Biochemist: The target is a phospholipid binding protein from Legionella: MRINLFRKLFLTMIFTLLMGCQGYNAAGGIFNFPLQSSDESLQAAVSETLRNHKLLRDAPLHVEVANGVVYLSGYVKTIRQSDTAAELAGKINGVKYVQNDIVVRK

The starting nanobody, numbered sequentially like the target, is: DVQLVESGGGLVQAGGSLRLSCAASGFISSIYAMYWGRQAPGKGREWVSGIRGSYKVRYYASSVKGRFTISRDNAKNTLYLQMNNLKPEDTALYYCATERRGDDDDDYVLDYWGQGTQVTVSS

Structure prediction before any mutation:
Amino acid sequence: MRINLFRKLFLTMIFTLLMGCQGYNAAGGIFNFPLQSSDESLQAAVSETLRNHKLLRDAPLHVEVANGVVYLSGYVKTIRQSDTAAELAGKINGVKYVQNDIVVRK
Amino acid sequence: DVQLVESGGGLVQAGGSLRLSCAASGFISSIYAMYWGRQAPGKGREWVSGIRGSYKVRYYASSVKGRFTISRDNAKNTLYLQMNNLKPEDTALYYCATERRGDDDDDYVLDYWGQGTQVTVSS
Repeated sequence: MRINLFRKLFLTMIFTLLMGCQGYNAAGGIFNFPLQSSDESLQAAVSETLRNHKLLRDAPLHVEVANGVVYLSGYVKTIRQSDTAAELAGKINGVKYVQNDIVVRK
Repeated sequence: DVQLVESGGGLVQAGGSLRLSCAASGFISSIYAMYWGRQAPGKGREWVSGIRGSYKVRYYASSVKGRFTISRDNAKNTLYLQMNNLKPEDTALYYCATERRGDDDDDYVLDYWGQGTQVTVSS
């Protein structure tokens, strides 16, 4: 069950993978790994992909991700730019779907 | 040729829900995008929601955003529209349609459409 109670009741992870020390002093302490925040990782990956694309890097685009869904907004000048942004976002592993709210203004 | 058959319409009270289906058959490899439109009595056609390019990119008209959810089952070549919190102004003939990419990269062409399925929302 994914719930807010994870902050309180769990968490179990082998911390040696990360080397991010949390400083637990208790014998047998359990390192809390955050849930793999695929939303934050997806947002970064989508944003970087759009910024690095020649057709899109100067366009004022905004990316939000929630529950694996990418929400694109902002402005472009052509339908091709809008479609390109949405398709690039949709190809990133872990994206469930893209809601494309980009506005096309010439 | 592509054939589109809509189903799932009906009479429902305001606040209710319906799920529309659109089964696509024929030369479906030519389909670039699928969408739902609607036409209320005495009004023009209104674009409602669509899926373009890959099945992952979804679009909604502002009047239905947050209430309607579009999806597509690519294995069945079936487009769905889940309509929640229905209002009397949603009363219309709902039809699905396809688009193909025109010769211009910034041009899309209405290609095929179905006969539609009636949705009537009583107050």

Structural biologist: Every structure and outcome here is a model's prediction, not an experimental measurement.

Biochemist: The nanobody's Arg58, in CDR2, rests against target Tyr97 and forms backbone-to-backbone hydrogen bonds with target Val98 and Asn100. How would Arg58→Trp change the interaction?

Structural biologist: It is predicted to weaken it greatly, leaving no reliable binding pose. Although those hydrogen bonds use the backbone, a bulky indole may fit poorly beside Tyr97 and disturb the pairing.

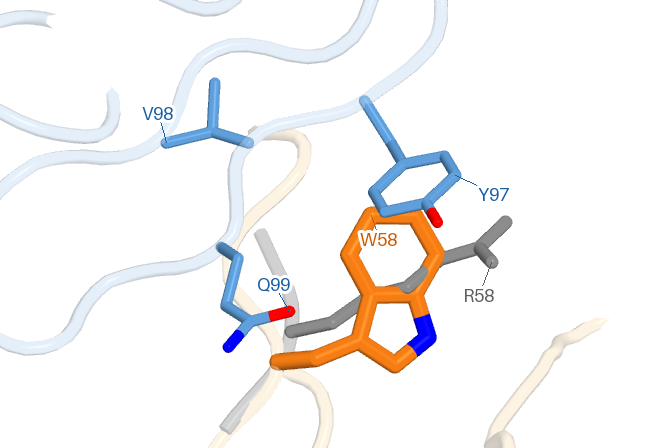
Arg58→Trp overlaid on the starting pose, with the old side chain gray, the new one orange, and target Tyr97, Val98 and Gln99 blue. These views use one predicted model apiece and draw its polar contacts as dashes; a bond that most other predictions lack is treated as absent in the text.

Biochemist: In CDR3, Arg101 has no steady contact, while Asp106 hydrogen-bonds to the backbone of target Arg80. What would you expect from Arg101→Val + Asp106→Ser?

Structural biologist: Probably much weaker binding. No convincing complex emerges. Serine may be too short to replace aspartate's hydrogen bond, though either substitution could be responsible.

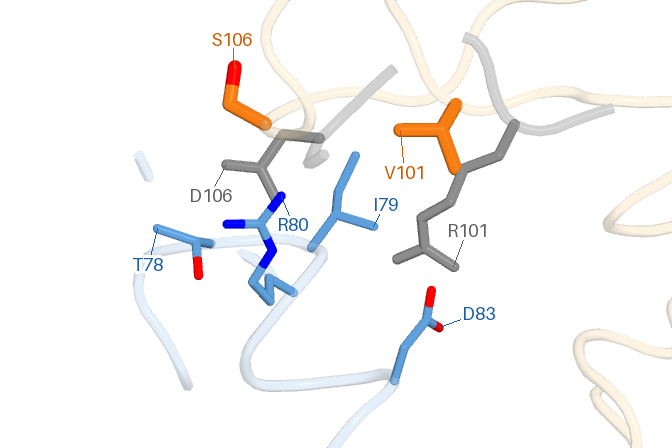
Arg101→Val + Asp106→Ser, with target Thr78, Ile79, Arg80 and Asp83.

Biochemist: Also in CDR3, Asp107 has no steady partner, while Tyr108 lies against target Ile79 and hydrogen-bonds to target Asp83. Your call on Asp107→Gln + Tyr108→Arg: keep, cut or indifferent?

Structural biologist: Keep; predicted binding improves, and this becomes the parent sequence, the one to build on. Arg108 retains the Ile79 contact and forms a salt bridge with Asp83. Gln107 finds no partner, but binder Asp105 now touches target Arg80. Pairing a positive charge with Asp83 plausibly helps, though the two substitutions aren't separated.

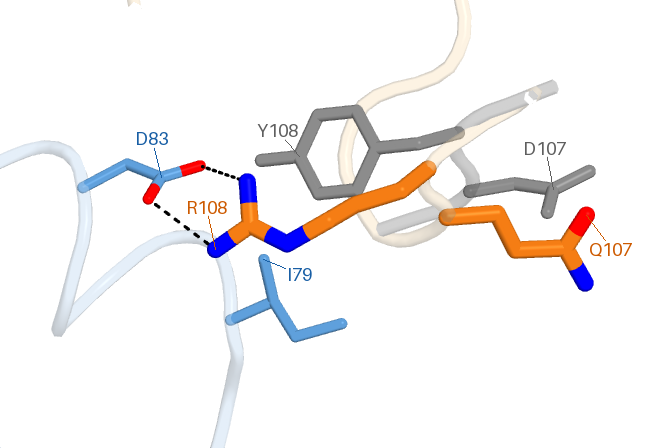
Asp107→Gln + Tyr108→Arg, with target Ile79 and Asp83.

Biochemist: Arg52 in CDR2 also forms a salt bridge with target Asp83, while Val109 in CDR3 makes no lasting contact. What's the effect of Arg52→Ser + Val109→Gly?

Structural biologist: Negative, and strongly so in the prediction. The nanobody can't be placed with confidence. Serine cannot supply the charge pair, and glycine may loosen CDR3.

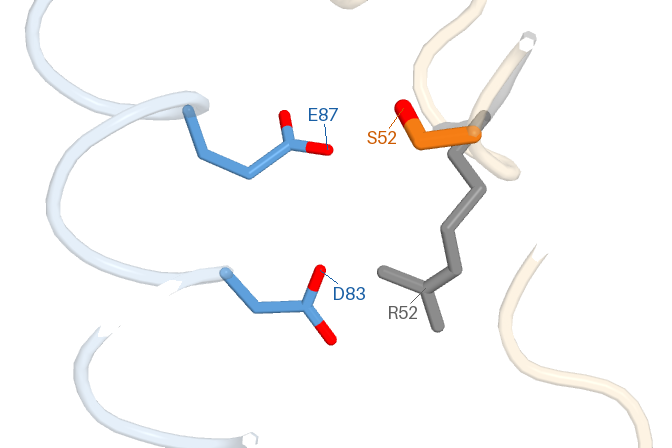
Arg52→Ser, with target Asp83 and Glu87.

Biochemist: Lys56 in CDR2 touches target Gly90, hydrogen-bonds to the backbone of target Gly90 and Val95, and pairs its own backbone with target Val98. Binder Arg58 lies along the same strand. Will Lys56→Tyr + Arg58→Phe engage the target more strongly?

Structural biologist: No, far less strongly by prediction, with no dependable pose. Rigid rings may suit this strand edge less well than long, flexible side chains, and lysine's amine is no longer available to the target's backbone carbonyls.

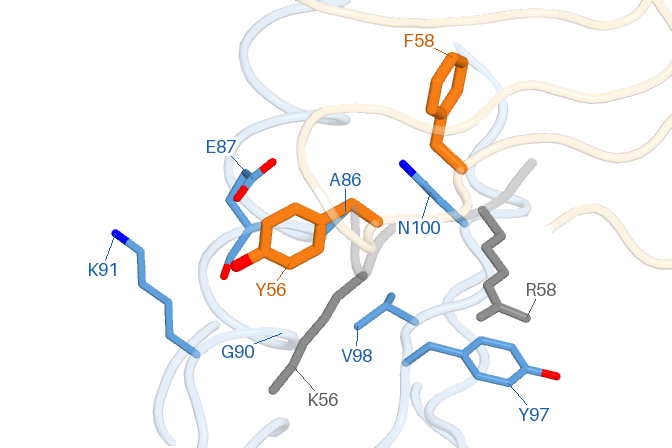
Lys56→Tyr + Arg58→Phe on the parent's pose, with target Gly90, Tyr97, Val98 and Asn100.

Biochemist: Tyr55 in CDR2 has no steady target contact. How would Tyr55→Trp change the interaction?

Structural biologist: It is predicted to strengthen it, so this becomes the parent sequence. Trp55 has no steady contact either, but binder Asp105 gains a backbone-to-backbone hydrogen bond with target Arg80. The effect may be indirect; the contacts don't show how it arises.

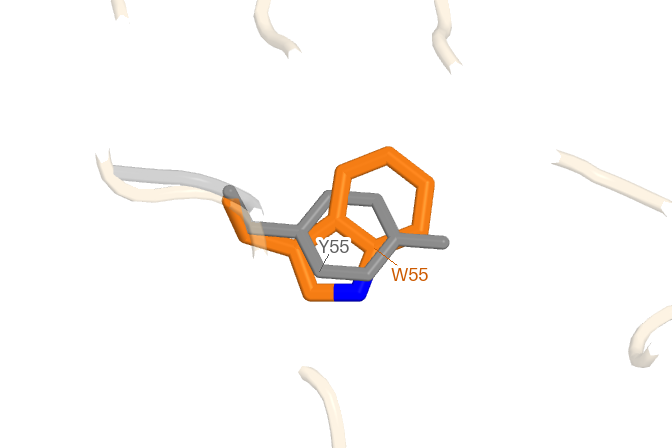
Tyr55→Trp, with no target residue near enough to draw.

Biochemist: In CDR2, Val57 sits against target Ala86, while Tyr59 hydrogen-bonds to target Asp83 and Asn100 and leans on the latter. What would you expect Val57→Phe + Tyr59→Lys to do?

Structural biologist: Probably weaken binding severely. The modelled complex is no longer credible. Phenylalanine may crowd Ala86, and lysine is unlikely to reproduce tyrosine's link between helix and strand.

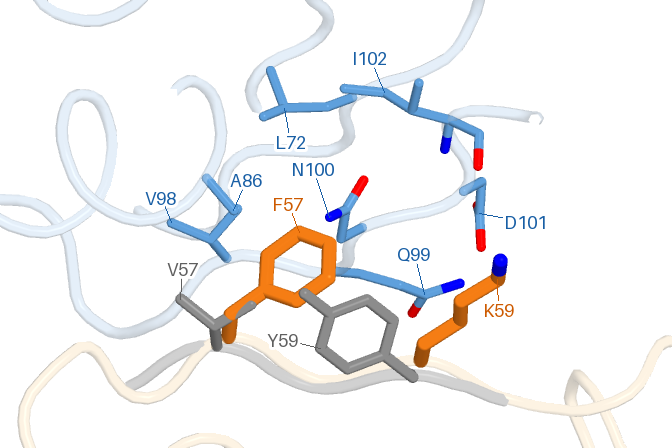
Val57→Phe + Tyr59→Lys on the parent's pose, with target Ala86, Val98 and Asn100.

Biochemist: With binder Val57 against target Ala86 and binder Arg108 paired with target Asp83, is Val57→Tyr + Arg108→Tyr a keep, a cut or neither?

Structural biologist: Cut; predicted binding worsens sharply, with no trustworthy pose. The starting design accommodates Tyr108, so I suspect crowding at position 57, though losing the salt bridge may contribute.

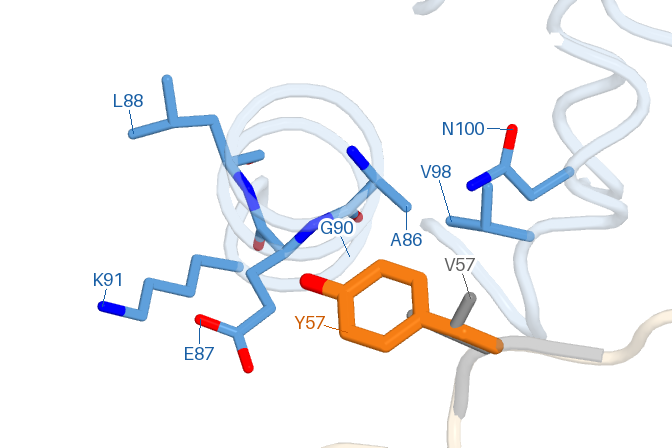
Val57→Tyr on the parent's pose, with target Ala86, Glu87 and Gly90.

Biochemist: Binder Tyr59 links target Asp83 and Asn100. What does Tyr59→Thr alone do to binding?

Structural biologist: Negative, by a large predicted margin. No clear binding arrangement survives. Threonine has a hydroxyl too, but probably lacks the reach. Together with the lysine design, this suggests that the site needs a hydroxyl held out on a rigid ring.

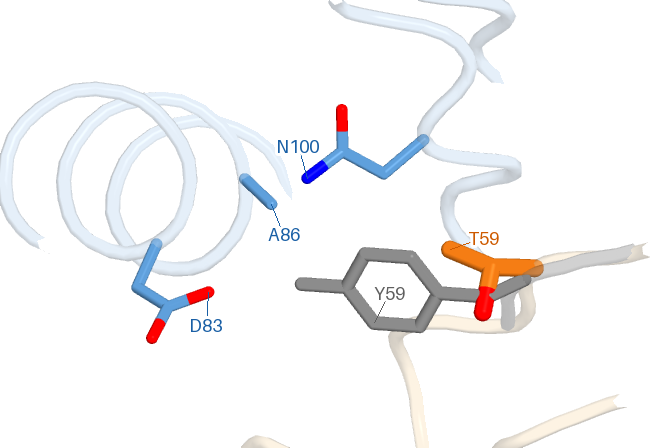
Tyr59→Thr on the parent's pose, with target Asp83, Ala86 and Asn100.

Biochemist: In CDR2, Arg52 pairs with target Asp83, and Gly53 just grazes target Glu87. Will Arg52→Ser + Gly53→Arg give a stronger grip?

Structural biologist: No, the computed grip is far weaker, and the placement is uncertain. An arginine one position along apparently cannot replace the Arg52 salt bridge, and it may not fit where glycine does.

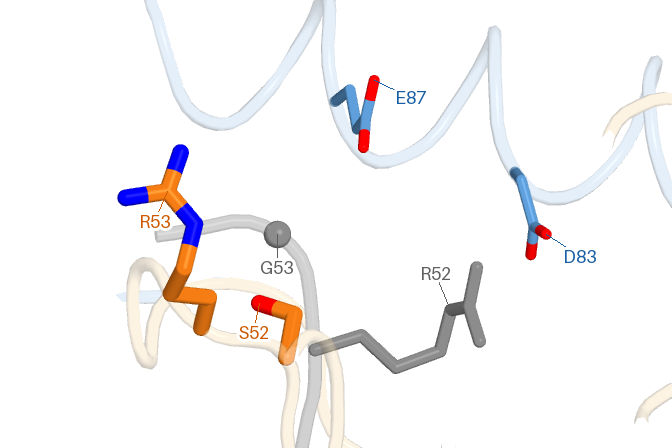
Arg52→Ser + Gly53→Arg on the parent's pose, with target Asp83 and Glu87.

Biochemist: Tyr32 in CDR1 only brushes target Glu87, and Asp103 in CDR3 has no regular partner. How would Tyr32→Gly + Asp103→Asn change the interaction?

Structural biologist: It is predicted to strengthen it greatly, making this the parent sequence. Neither new residue holds a contact, and binder Asp105 loses its backbone hydrogen bonds with target Ile79 and Arg80 and its salt bridge with Arg80. The contacts therefore don't explain the gain.

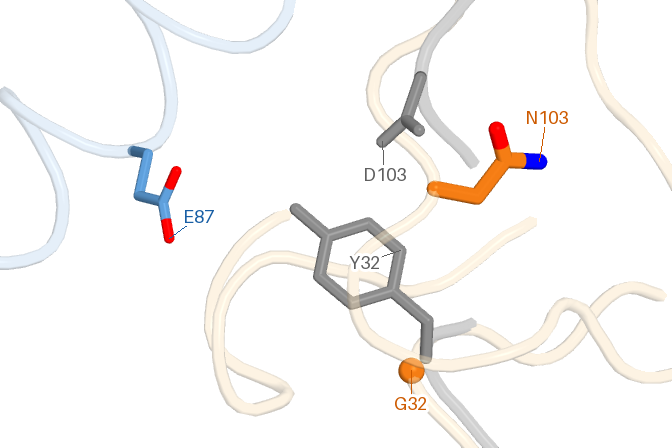
Tyr32→Gly + Asp103→Asn, with target Glu87.

Biochemist: Binder Arg52 and Arg108 both form salt bridges with target Asp83, and Arg52 also presses against it. What do you expect from Arg52→Ser + Arg108→Asp?

Structural biologist: Probably a large loss of binding. The model finds no reliable pose. Both positive partners of Asp83 are gone, and the new carboxylate likely repels it.

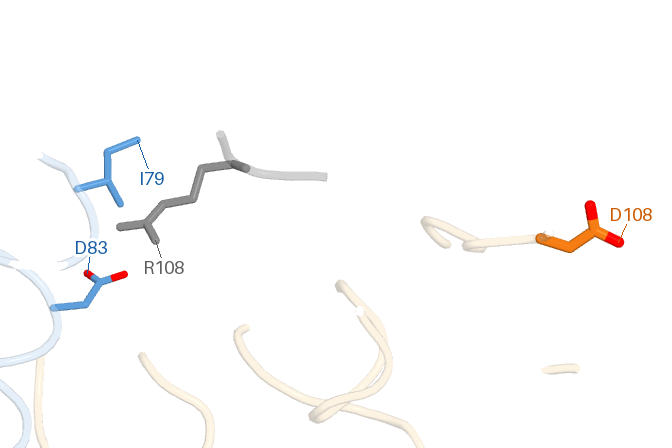
Arg108→Asp on the parent's pose, with target Ile79 and Asp83.

Biochemist: Binder Gly53 and Asp105 make only glancing contact with target Glu87 and Ile79, respectively. Gly53→Thr + Asp105→Glu: keep, cut or indifferent?

Structural biologist: Cut; computed binding is much worse. Neither new residue makes a steady contact, but losing such faint ones hardly explains the drop. Perhaps CDR2 needs glycine's small size or backbone freedom.

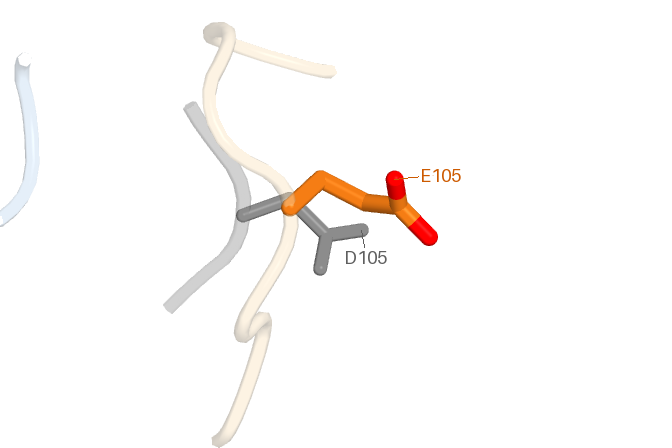
Asp105→Glu, with no target residue near enough to draw.

Biochemist: Binder Lys56 bonds to the target backbone at Gly90, Val95 and Val98, as binder Asp106 does at Arg80. Your verdict on Lys56→Gly + Asp106→Thr?

Structural biologist: Negative; predicted binding falls steeply, and no convincing pose remains. Glycine has no side chain to donate hydrogen bonds and threonine has no carboxylate, so two separate anchors may be lost together.

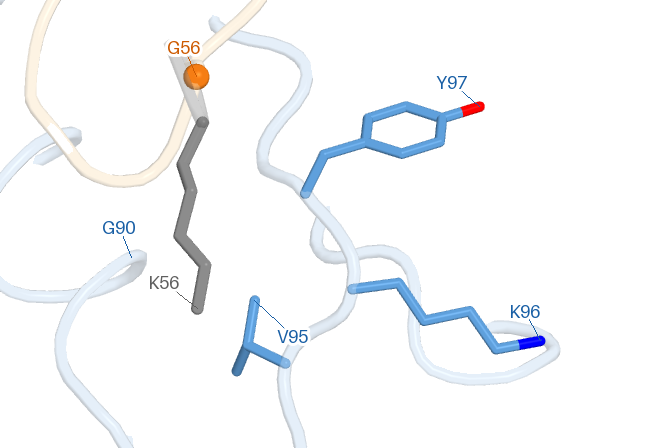
Lys56→Gly on the parent's pose, with target Gly90, Val95, Lys96 and Tyr97.

Biochemist: Binder Arg52 holds target Asp83, while binder Arg58 lies against target Tyr97 and pairs with the adjoining strand. Will Arg52→Glu + Arg58→Ser bind more strongly?

Structural biologist: No, it is expected to bind far less strongly, with no well-defined complex. Glutamate probably repels Asp83, and serine offers Tyr97 little surface.

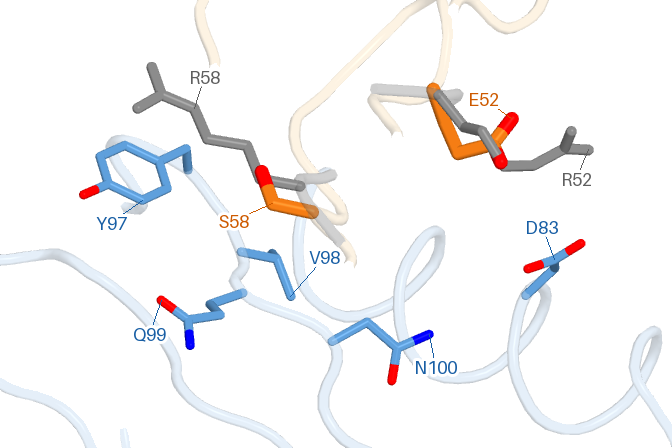
Arg52→Glu + Arg58→Ser on the parent's pose, with target Asp83, Tyr97, Val98 and Asn100.

Biochemist: Ile28 in CDR1 has no steady contact, and binder Asp106 bonds to the backbone of target Arg80. How would Ile28→Thr + Asp106→Leu alter the interaction?

Structural biologist: It would greatly weaken it in the model. The pose shifts: Leu106 only skims target Lys77 and Ile79, binder Arg108 settles against Ile79, and Thr28 has no partner. Leucine's side chain cannot accept a hydrogen bond, which is the likelier cause, though it isn't isolated.

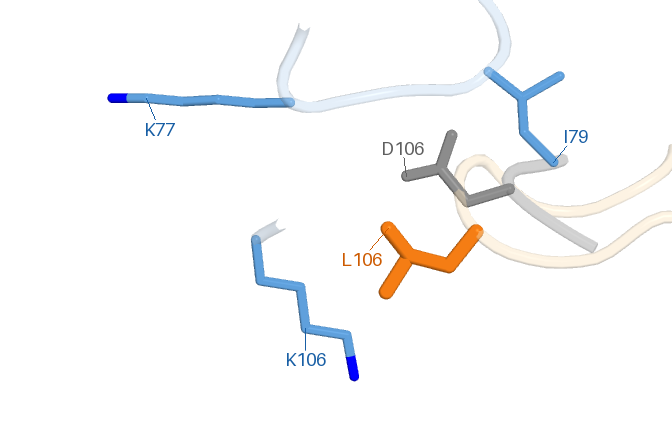
Asp106→Leu, with the parent overlaid on the new pose and target Lys77, Ile79 and Lys106 drawn.

Biochemist: Given the salt bridge from binder Arg52 to target Asp83, and the hydrogen bond from binder Asp106 to target Arg80, what would you expect of Arg52→Ser + Asp106→Pro?

Structural biologist: Probably far weaker binding, with no secure placement in the model. Both charged side chains are removed, and proline may also distort CDR3.

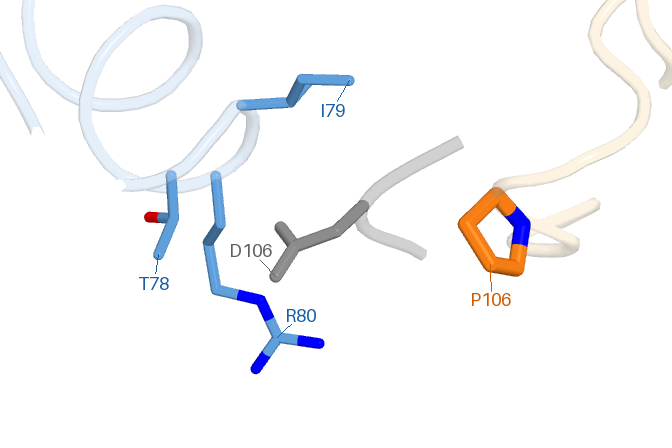
Asp106→Pro on the parent's pose, with target Thr78, Ile79 and Arg80.

Biochemist: Which design comes out best overall?

Structural biologist: The one carrying Tyr32→Gly + Tyr55→Trp + Asp103→Asn + Asp107→Gln + Tyr108→Arg. Its interface is modelled confidently, and its predicted binding is far better than the starting design's. Its sequence is: DVQLVESGGGLVQAGGSLRLSCAASGFISSIGAMYWGRQAPGKGREWVSGIRGSWKVRYYASSVKGRFTISRDNAKNTLYLQMNNLKPEDTALYYCATERRGNDDDQRVLDYWGQGTQVTVSS

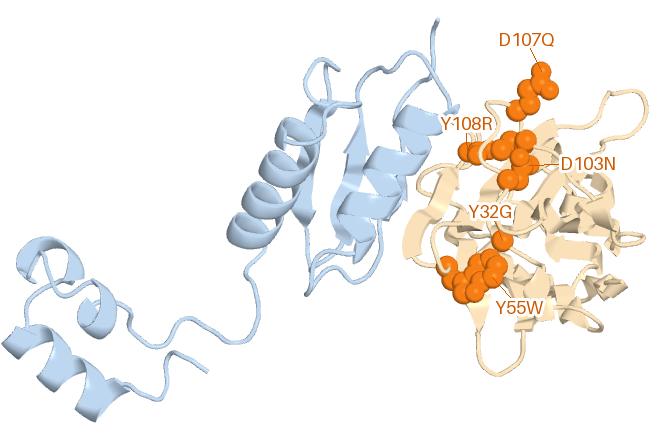
The whole final complex, with the target pale blue, the binder pale orange, and side chains that differ from the start as orange spheres.

Biochemist: So what does this target want from a binder?

Structural biologist: The predictions favor a CDR2 that pairs its backbone with the target strand at Val98 and Asn100. Long, flexible, basic side chains suit that stretch, with binder Lys56 reaching the backbone of target Gly90 and Val95, and binder Arg58 lying against target Tyr97. Between them, a compact Val57 fits against target Ala86. Framework Tyr60 and Lys65 add contacts with target Gln99 and Asp101, though no design tests them.

On the target helix, the predictions favor surrounding Asp83 with the binder's Arg52, Arg108 and Tyr59, while the carboxylate of binder Asp106 holds the backbone of target Arg80.

They disfavor aromatic bulk at binder positions 56 to 58, acids facing target Asp83, a shorter side chain at 59, and replacing binder Arg52, Gly53 or Asp106. Among those losses, only Arg58→Trp and Tyr59→Thr stand alone; the rest are inferred from paired substitutions. The favored approach is to preserve these anchors and vary positions with little direct contact, such as 32, 55 and 103, where predicted gains can appear without an obvious structural explanation.